# An antibody Fv against an Aspergillus ABM domain-containing protein

The target is an ABM domain-containing protein from Aspergillus.

Target sequence: MSSDAIYNIVKLVPKPGKYDEVVEAFAALAKHIETHEPKTQIYFAIRPEGTDELIIVEKYTDAANLKEHALTQEFKNFSRRLAPCLAQPPEMKRSKFLTGFDGRSKI

Starting Fv, with VH and VL each numbered sequentially: VH: EVQLVQSGAEVKKPGASVKVSCKASGYNFILYTHHWVRQAPGQGLEWIGGIMKLMDLRFYRRKFQGRVTMTADTSTSTVYMELSSLRSEDTAVYYCARARNGKNYFDYWGQGTLVTVSS VL: DVQVTQSPSSLSASVGDRVTITCRSSESLLDSDGINQLSWYLHKPGKAPQLLIYEASSRASGVPDRFSGSGSGTDFTLTISSLQPEDFATYYCQQGRKIPYTFGQGTKVEIK

All structures and effects on binding described here come from computation rather than experiment.

## The hydrophobic face of CDR-H2

Step 1 combines VH L54W and VH M55L. L54 rests on target M92, while M55 lies against target F75, P90 and M92 and hydrogen-bonds through its backbone to target S79. Predicted affinity falls relative to the starting design. The variant has no reliable pose, so neither the bulky tryptophan nor the branched leucine can be singled out.

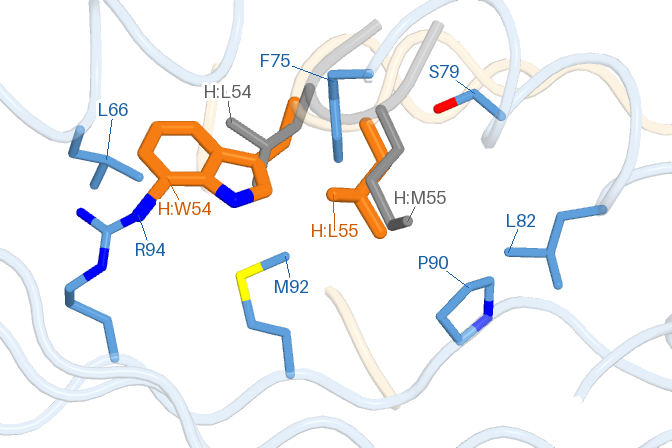
VH L54W and M55L near target F75, S79, P90 and M92, with old side chains in gray, new ones in orange and target residues in blue. In every panel, a dashed line is a polar contact in that particular model; the description keeps to bonds found in a majority of the models.

Step 2 makes VH F59Y, adding a hydroxyl to a ring that sits against target L86 and P89. The result is a fall in predicted affinity. The new ring cannot be placed with confidence, but a polar group may be unwelcome beside these nonpolar loop residues.

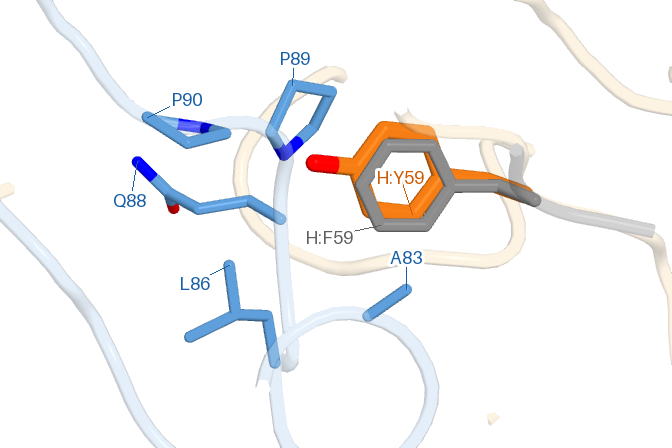
VH F59Y beside target A83, L86 and P89.

Step 3, VH L57F, replaces a leucine that touches target S79 and A83 in a helix and P90 in the following loop. Predicted affinity falls. The binding geometry is uncertain, though the space between helix and loop plausibly suits leucine better than a rigid ring.

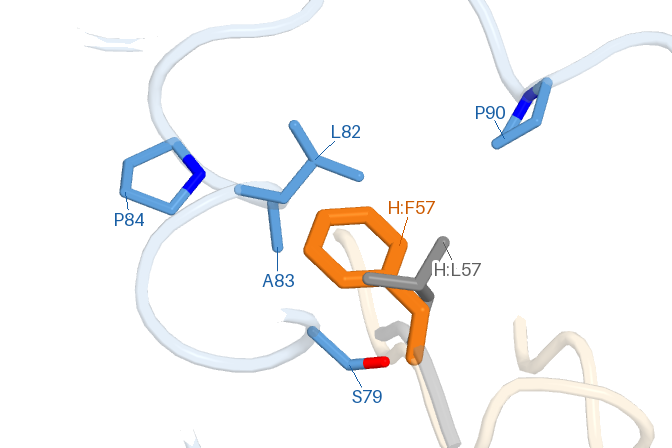
VH L57F, laid onto the earlier design's pose, with target S79, A83 and P90.

## Around the target's A87–P90 loop

Step 4 introduces VL I99A in CDR-L3. The isoleucine lies along target A87, Q88 and P89, and its backbone hydrogen-bonds to that of A87. With alanine, predicted affinity falls, and no dependable pose emerges. Alanine can in principle make the same backbone bond, so lost side-chain packing is the likelier cause.

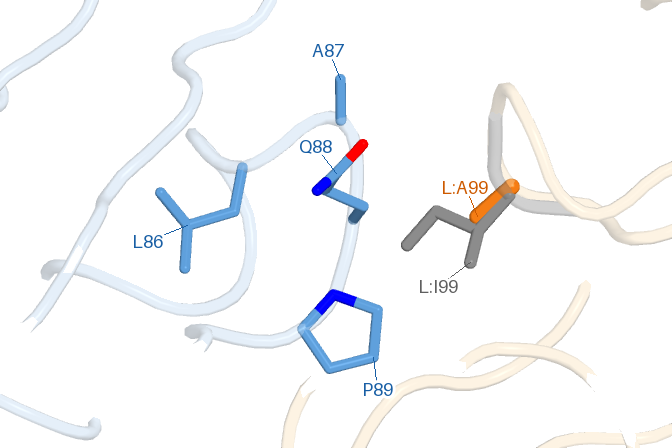
VL I99A, laid onto the earlier design's pose, with target A87, Q88 and P89.

Step 5 changes the same isoleucine with VL I99Y and adds VL D33Y in CDR-L1. D33 forms a salt bridge with target K11 but also lies near the like charge of target E91. Predicted affinity falls for the pair. Without a trustworthy structure, removal of the charge cannot be told apart from crowding by either tyrosine.

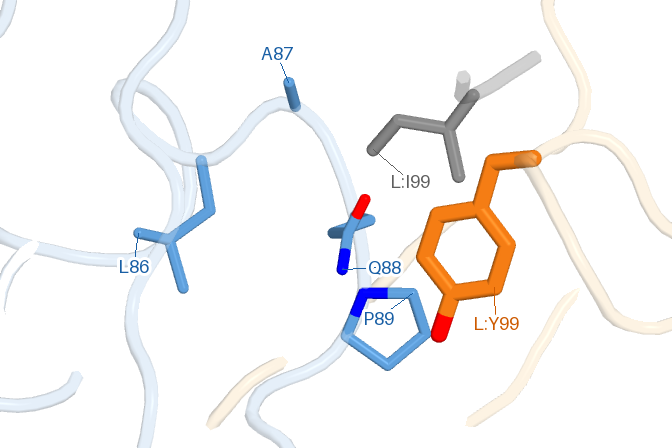
VL I99Y beside target L86, A87, Q88 and P89.

Step 6 pairs VH M52G in CDR-H2 with VH G102E in CDR-H3. M52 covers target P90 and M92, whereas G102 only grazes target P90 and E91. Predicted affinity falls, leaving the starting sequence as the best design so far. The pose is unresolved, but stripping away a hydrophobic side chain or placing an acid near target E91 could each be costly.

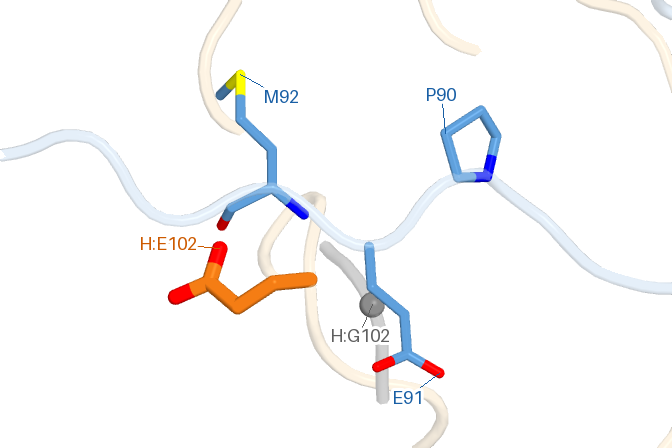
VH G102E near target P90, E91 and M92.

Step 7 makes VL I99L and VL Y101F in CDR-L3. I99 runs along target A87 to P89, and Y101 makes only marginal contact with P89. Predicted affinity rises sharply, and both mutations are carried forward. L99 keeps the isoleucine's packing partners and backbone bond, while F101 now settles against target P89. Elsewhere, VH M55 loses contact with target F75. A closer nonpolar fit around the proline may explain the gain, although neither mutation is tested alone.

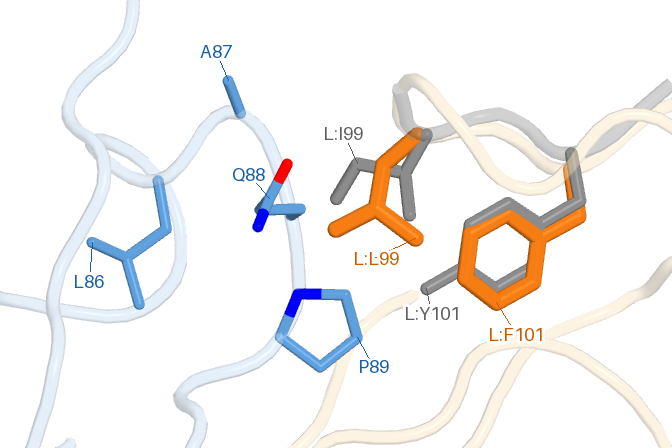
VL I99L and Y101F with target A87, Q88 and P89.

## The flanking CDR1 loops

Step 8 brings in VH L31E and VL Q37R, at positions that have no consistent contact with the target. Predicted affinity rises, making this the best design so far. VH E31 still has no steady partner, and VL R37 lies near the like charge of target K11. VL D33 loses its salt bridge to K11, VL D31 approaches the similarly charged target E53, and the backbone of VL R97 gains a hydrogen bond to target Q88. That bond may help, but the charge contacts look unfavorable and do not explain the result.

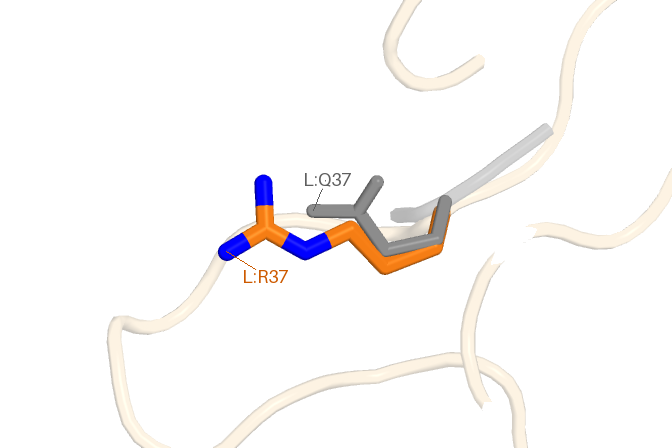
VL Q37R, with no target residue close enough to be drawn.

## CDR-H2 along the target helix

Step 9 tries VH F59Y in this background, where the phenylalanine touches target A83, L86 and P89. Predicted affinity falls. Tyrosine stays on A83 and P89 but leaves L86. VL D31 gains a salt bridge with target K11, and VL R97 loses its bond to target Q88. The hydroxyl probably shifts the ring from its nonpolar seat.

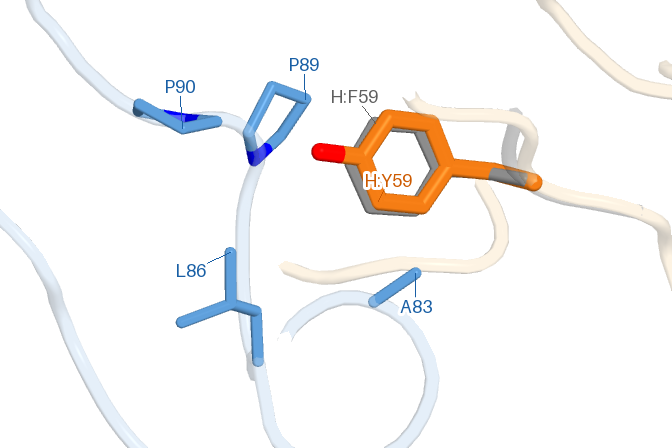
VH F59Y with target A83, L86, P89 and P90.

Step 10 combines VH D56L and VH G102Y. D56 brushes target K76 and S79, and G102 lies just within reach of target P90 and E91. Together the mutations bring a fall in predicted affinity. Both new side chains find partners, L56 on target F75 and K76 and Y102 on target E91 and K93, but the bond from VL R97 to target Q88 disappears. Covering largely charged surface may repay too little to offset the displaced water and the lost bond.

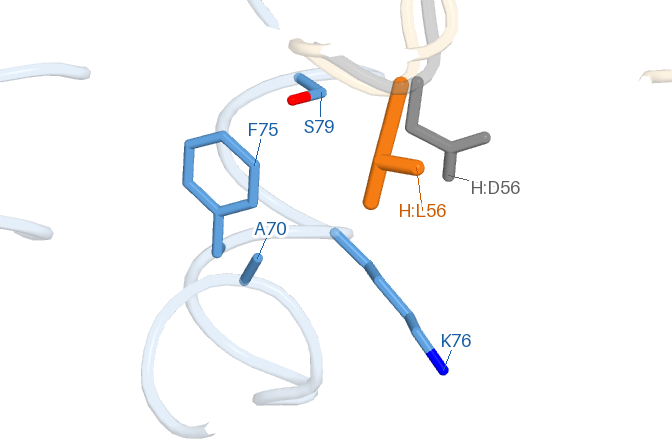
VH D56L near target F75, K76 and S79.

## CDR-L3 and the contacts at target M92

Step 11 makes VL K98F, replacing a lysine that only skims target A87. Predicted affinity rises, and the mutation joins the best design so far. Phenylalanine touches A87 just as lightly, so direct packing does not account for the change. VH N101 gains a hydrogen bond to the backbone of target M92, which suggests an indirect effect on how the loops sit.

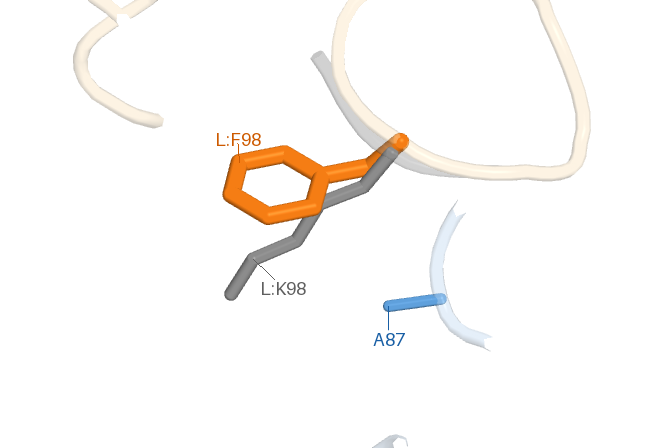
VL K98F beside target A87.

Step 12 couples VH M55L with VL R97K. M55 now contacts target V10, P90 and M92, with its backbone bonded to target S79, and the backbone of R97 bonds to target Q88. Here predicted affinity falls. Both backbone bonds survive, but L55 keeps only P90 as a packing partner, and VH N101 loses its bond to target M92. Leucine may lack methionine's reach, which would also fit step 1, though it is accompanied by another mutation each time.

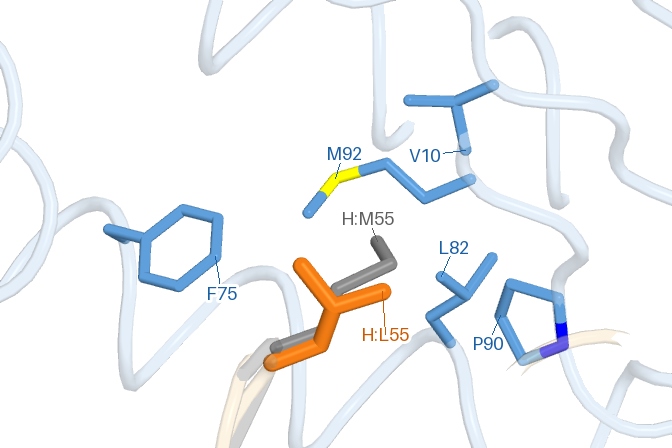
VH M55L with target V10, P90 and M92.

Step 13 introduces VH N101P and VL L99D. N101 bonds to the backbone of target M92, while L99 lies along target A87 to P89 and pairs its backbone with A87. Predicted affinity falls steeply. The Fv adopts a different pose, in which VH P101 meets target P84 and VL D99 hydrogen-bonds to target Q73, touches K76 and forms a salt bridge with R80. Proline cannot donate a hydrogen bond and aspartate is costly to bury, so either could undermine the original arrangement.

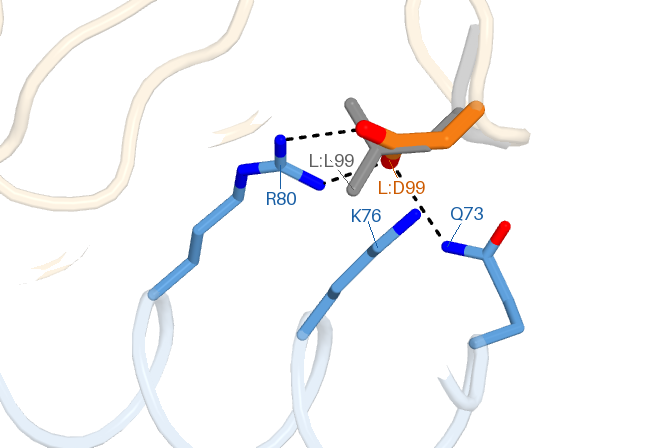
VL L99D, with the old binder laid onto the new pose, near target Q73, K76 and R80.

Step 14 makes VH N104V and VL L99W. N104 has only a glancing contact with target P89, on the loop that L99 packs against and bonds to. A large fall in predicted affinity follows. V104 reaches P89, and W99 keeps the bond to target A87 while spreading over L86, Q88, P89 and P90. However, VH F59 loses target P89, VH N101 loses its bond to target M92, and VH M55 trades target V10 for F75. VH E31 gains a salt bridge with target R94, while VH K103 nears the like charge of target K93. The large indole may be displacing its neighbors, although valine's share is unknown.

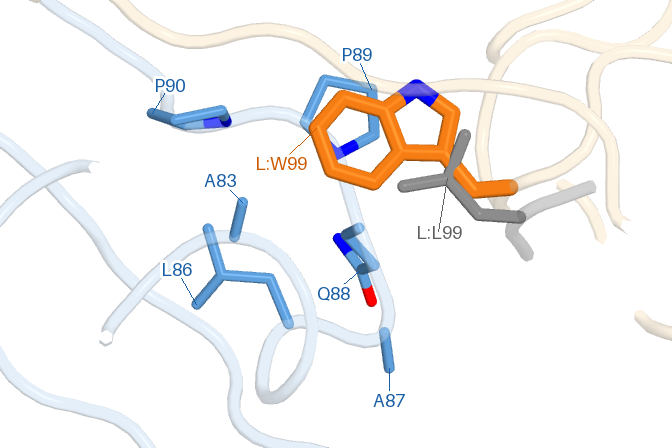
VL L99W with target L86, A87, Q88, P89 and P90.

Step 15 pairs VH N101S with VL D31N. The original residues hydrogen-bond to the backbone of target M92 and to target Q88, respectively. Predicted affinity holds about level, and the mutations are not kept. Both replacements preserve those bonds, which probably explains the tolerance. VL S32 also gains a hydrogen bond to target K11, and VL R37 is no longer close to that lysine, with no evident net benefit.

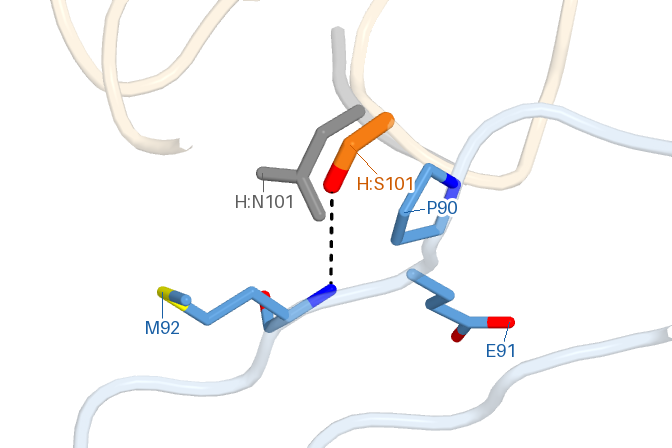
VH N101S near target P90, E91 and M92.

## The VH side of target P89

Step 16 applies VH F59Y to the best design so far, in which the ring still meets target A83, L86 and P89. Predicted affinity falls. Tyrosine again gives up L86, this time with no contact changes elsewhere. The same outcome in three backgrounds supports the inference that this patch prefers a ring without a hydroxyl.

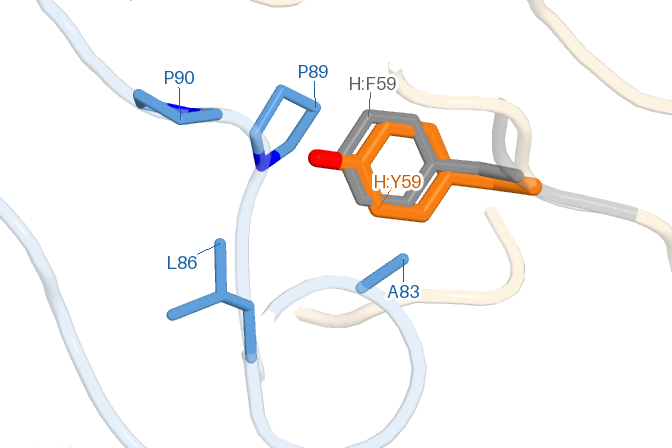
VH F59Y beside target A83, L86 and P89.

Step 17 makes VH T33L in CDR-H1, where threonine has no lasting contact with the target. Predicted affinity rises, and the mutation is kept. Leucine extends to target P89, and its longer, nonpolar side chain probably helps enclose a proline already contacted by VH F59, VL L99 and VL F101.

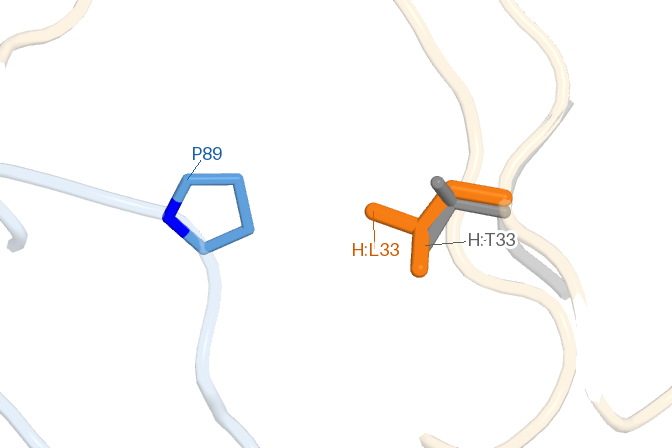
VH T33L beside target P89.

## The interface as a whole

The best design overall is that of step 17, with predicted affinity far above that of the start. It carries VH L31E and T33L together with VL Q37R, K98F, I99L and Y101F, and its interface is modelled with confidence.

Final sequence: VH: EVQLVQSGAEVKKPGASVKVSCKASGYNFIEYLHHWVRQAPGQGLEWIGGIMKLMDLRFYRRKFQGRVTMTADTSTSTVYMELSSLRSEDTAVYYCARARNGKNYFDYWGQGTLVTVSS VL: DVQVTQSPSSLSASVGDRVTITCRSSESLLDSDGINRLSWYLHKPGKAPQLLIYEASSRASGVPDRFSGSGSGTDFTLTISSLQPEDFATYYCQQGRFLPFTFGQGTKVEIK

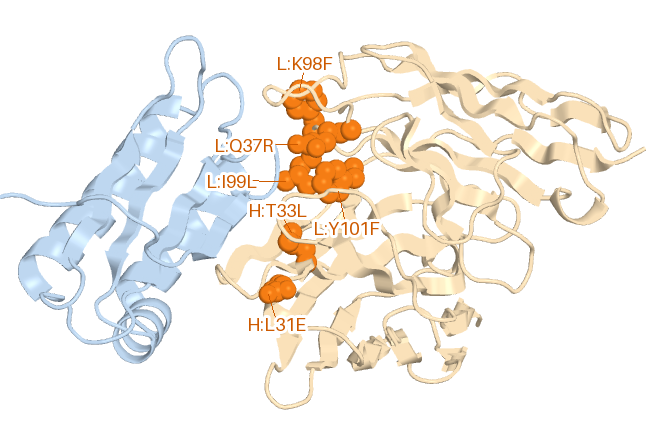
The whole final complex, with the target in pale blue, the binder in pale orange and side chains that differ from the start as orange spheres.

The predictions favor a close nonpolar fit around the target's L86–P90 loop, especially P89. The preferred combination is leucine at VH 33 and VL 99 with phenylalanine at VH 59 and VL 101. CDR-H2 extends this surface with aliphatic side chains: VH M52 on target P90, VH L54 on target M92, the long, flexible VH M55 across target V10, P90 and M92, and VH L57 between the target helix and P90.

Hydrogen bonds involving the backbone frame this core, linking VL 99 to target A87, VL 97 to target Q88, VH 55 to target S79 and VH 101 to target M92. Small polar side chains appear to suit VH 101 and VL 31, where the tested replacements keep their bonds. VL F98 and the pair VH E31 and VL R37 are also favored, although their own contacts do not show why.

The predictions disfavor tyrosine at VH 59, phenylalanine at VH 57 and alanine at VL 99. With less certainty, because the mutations come in pairs, they also argue against charged or aromatic residues at VL 99, shorter side chains at VH 52 and 55, and large replacements for VH G102. Added contact tends to raise predicted affinity when it closes around target P89 without pushing aside the residues already there.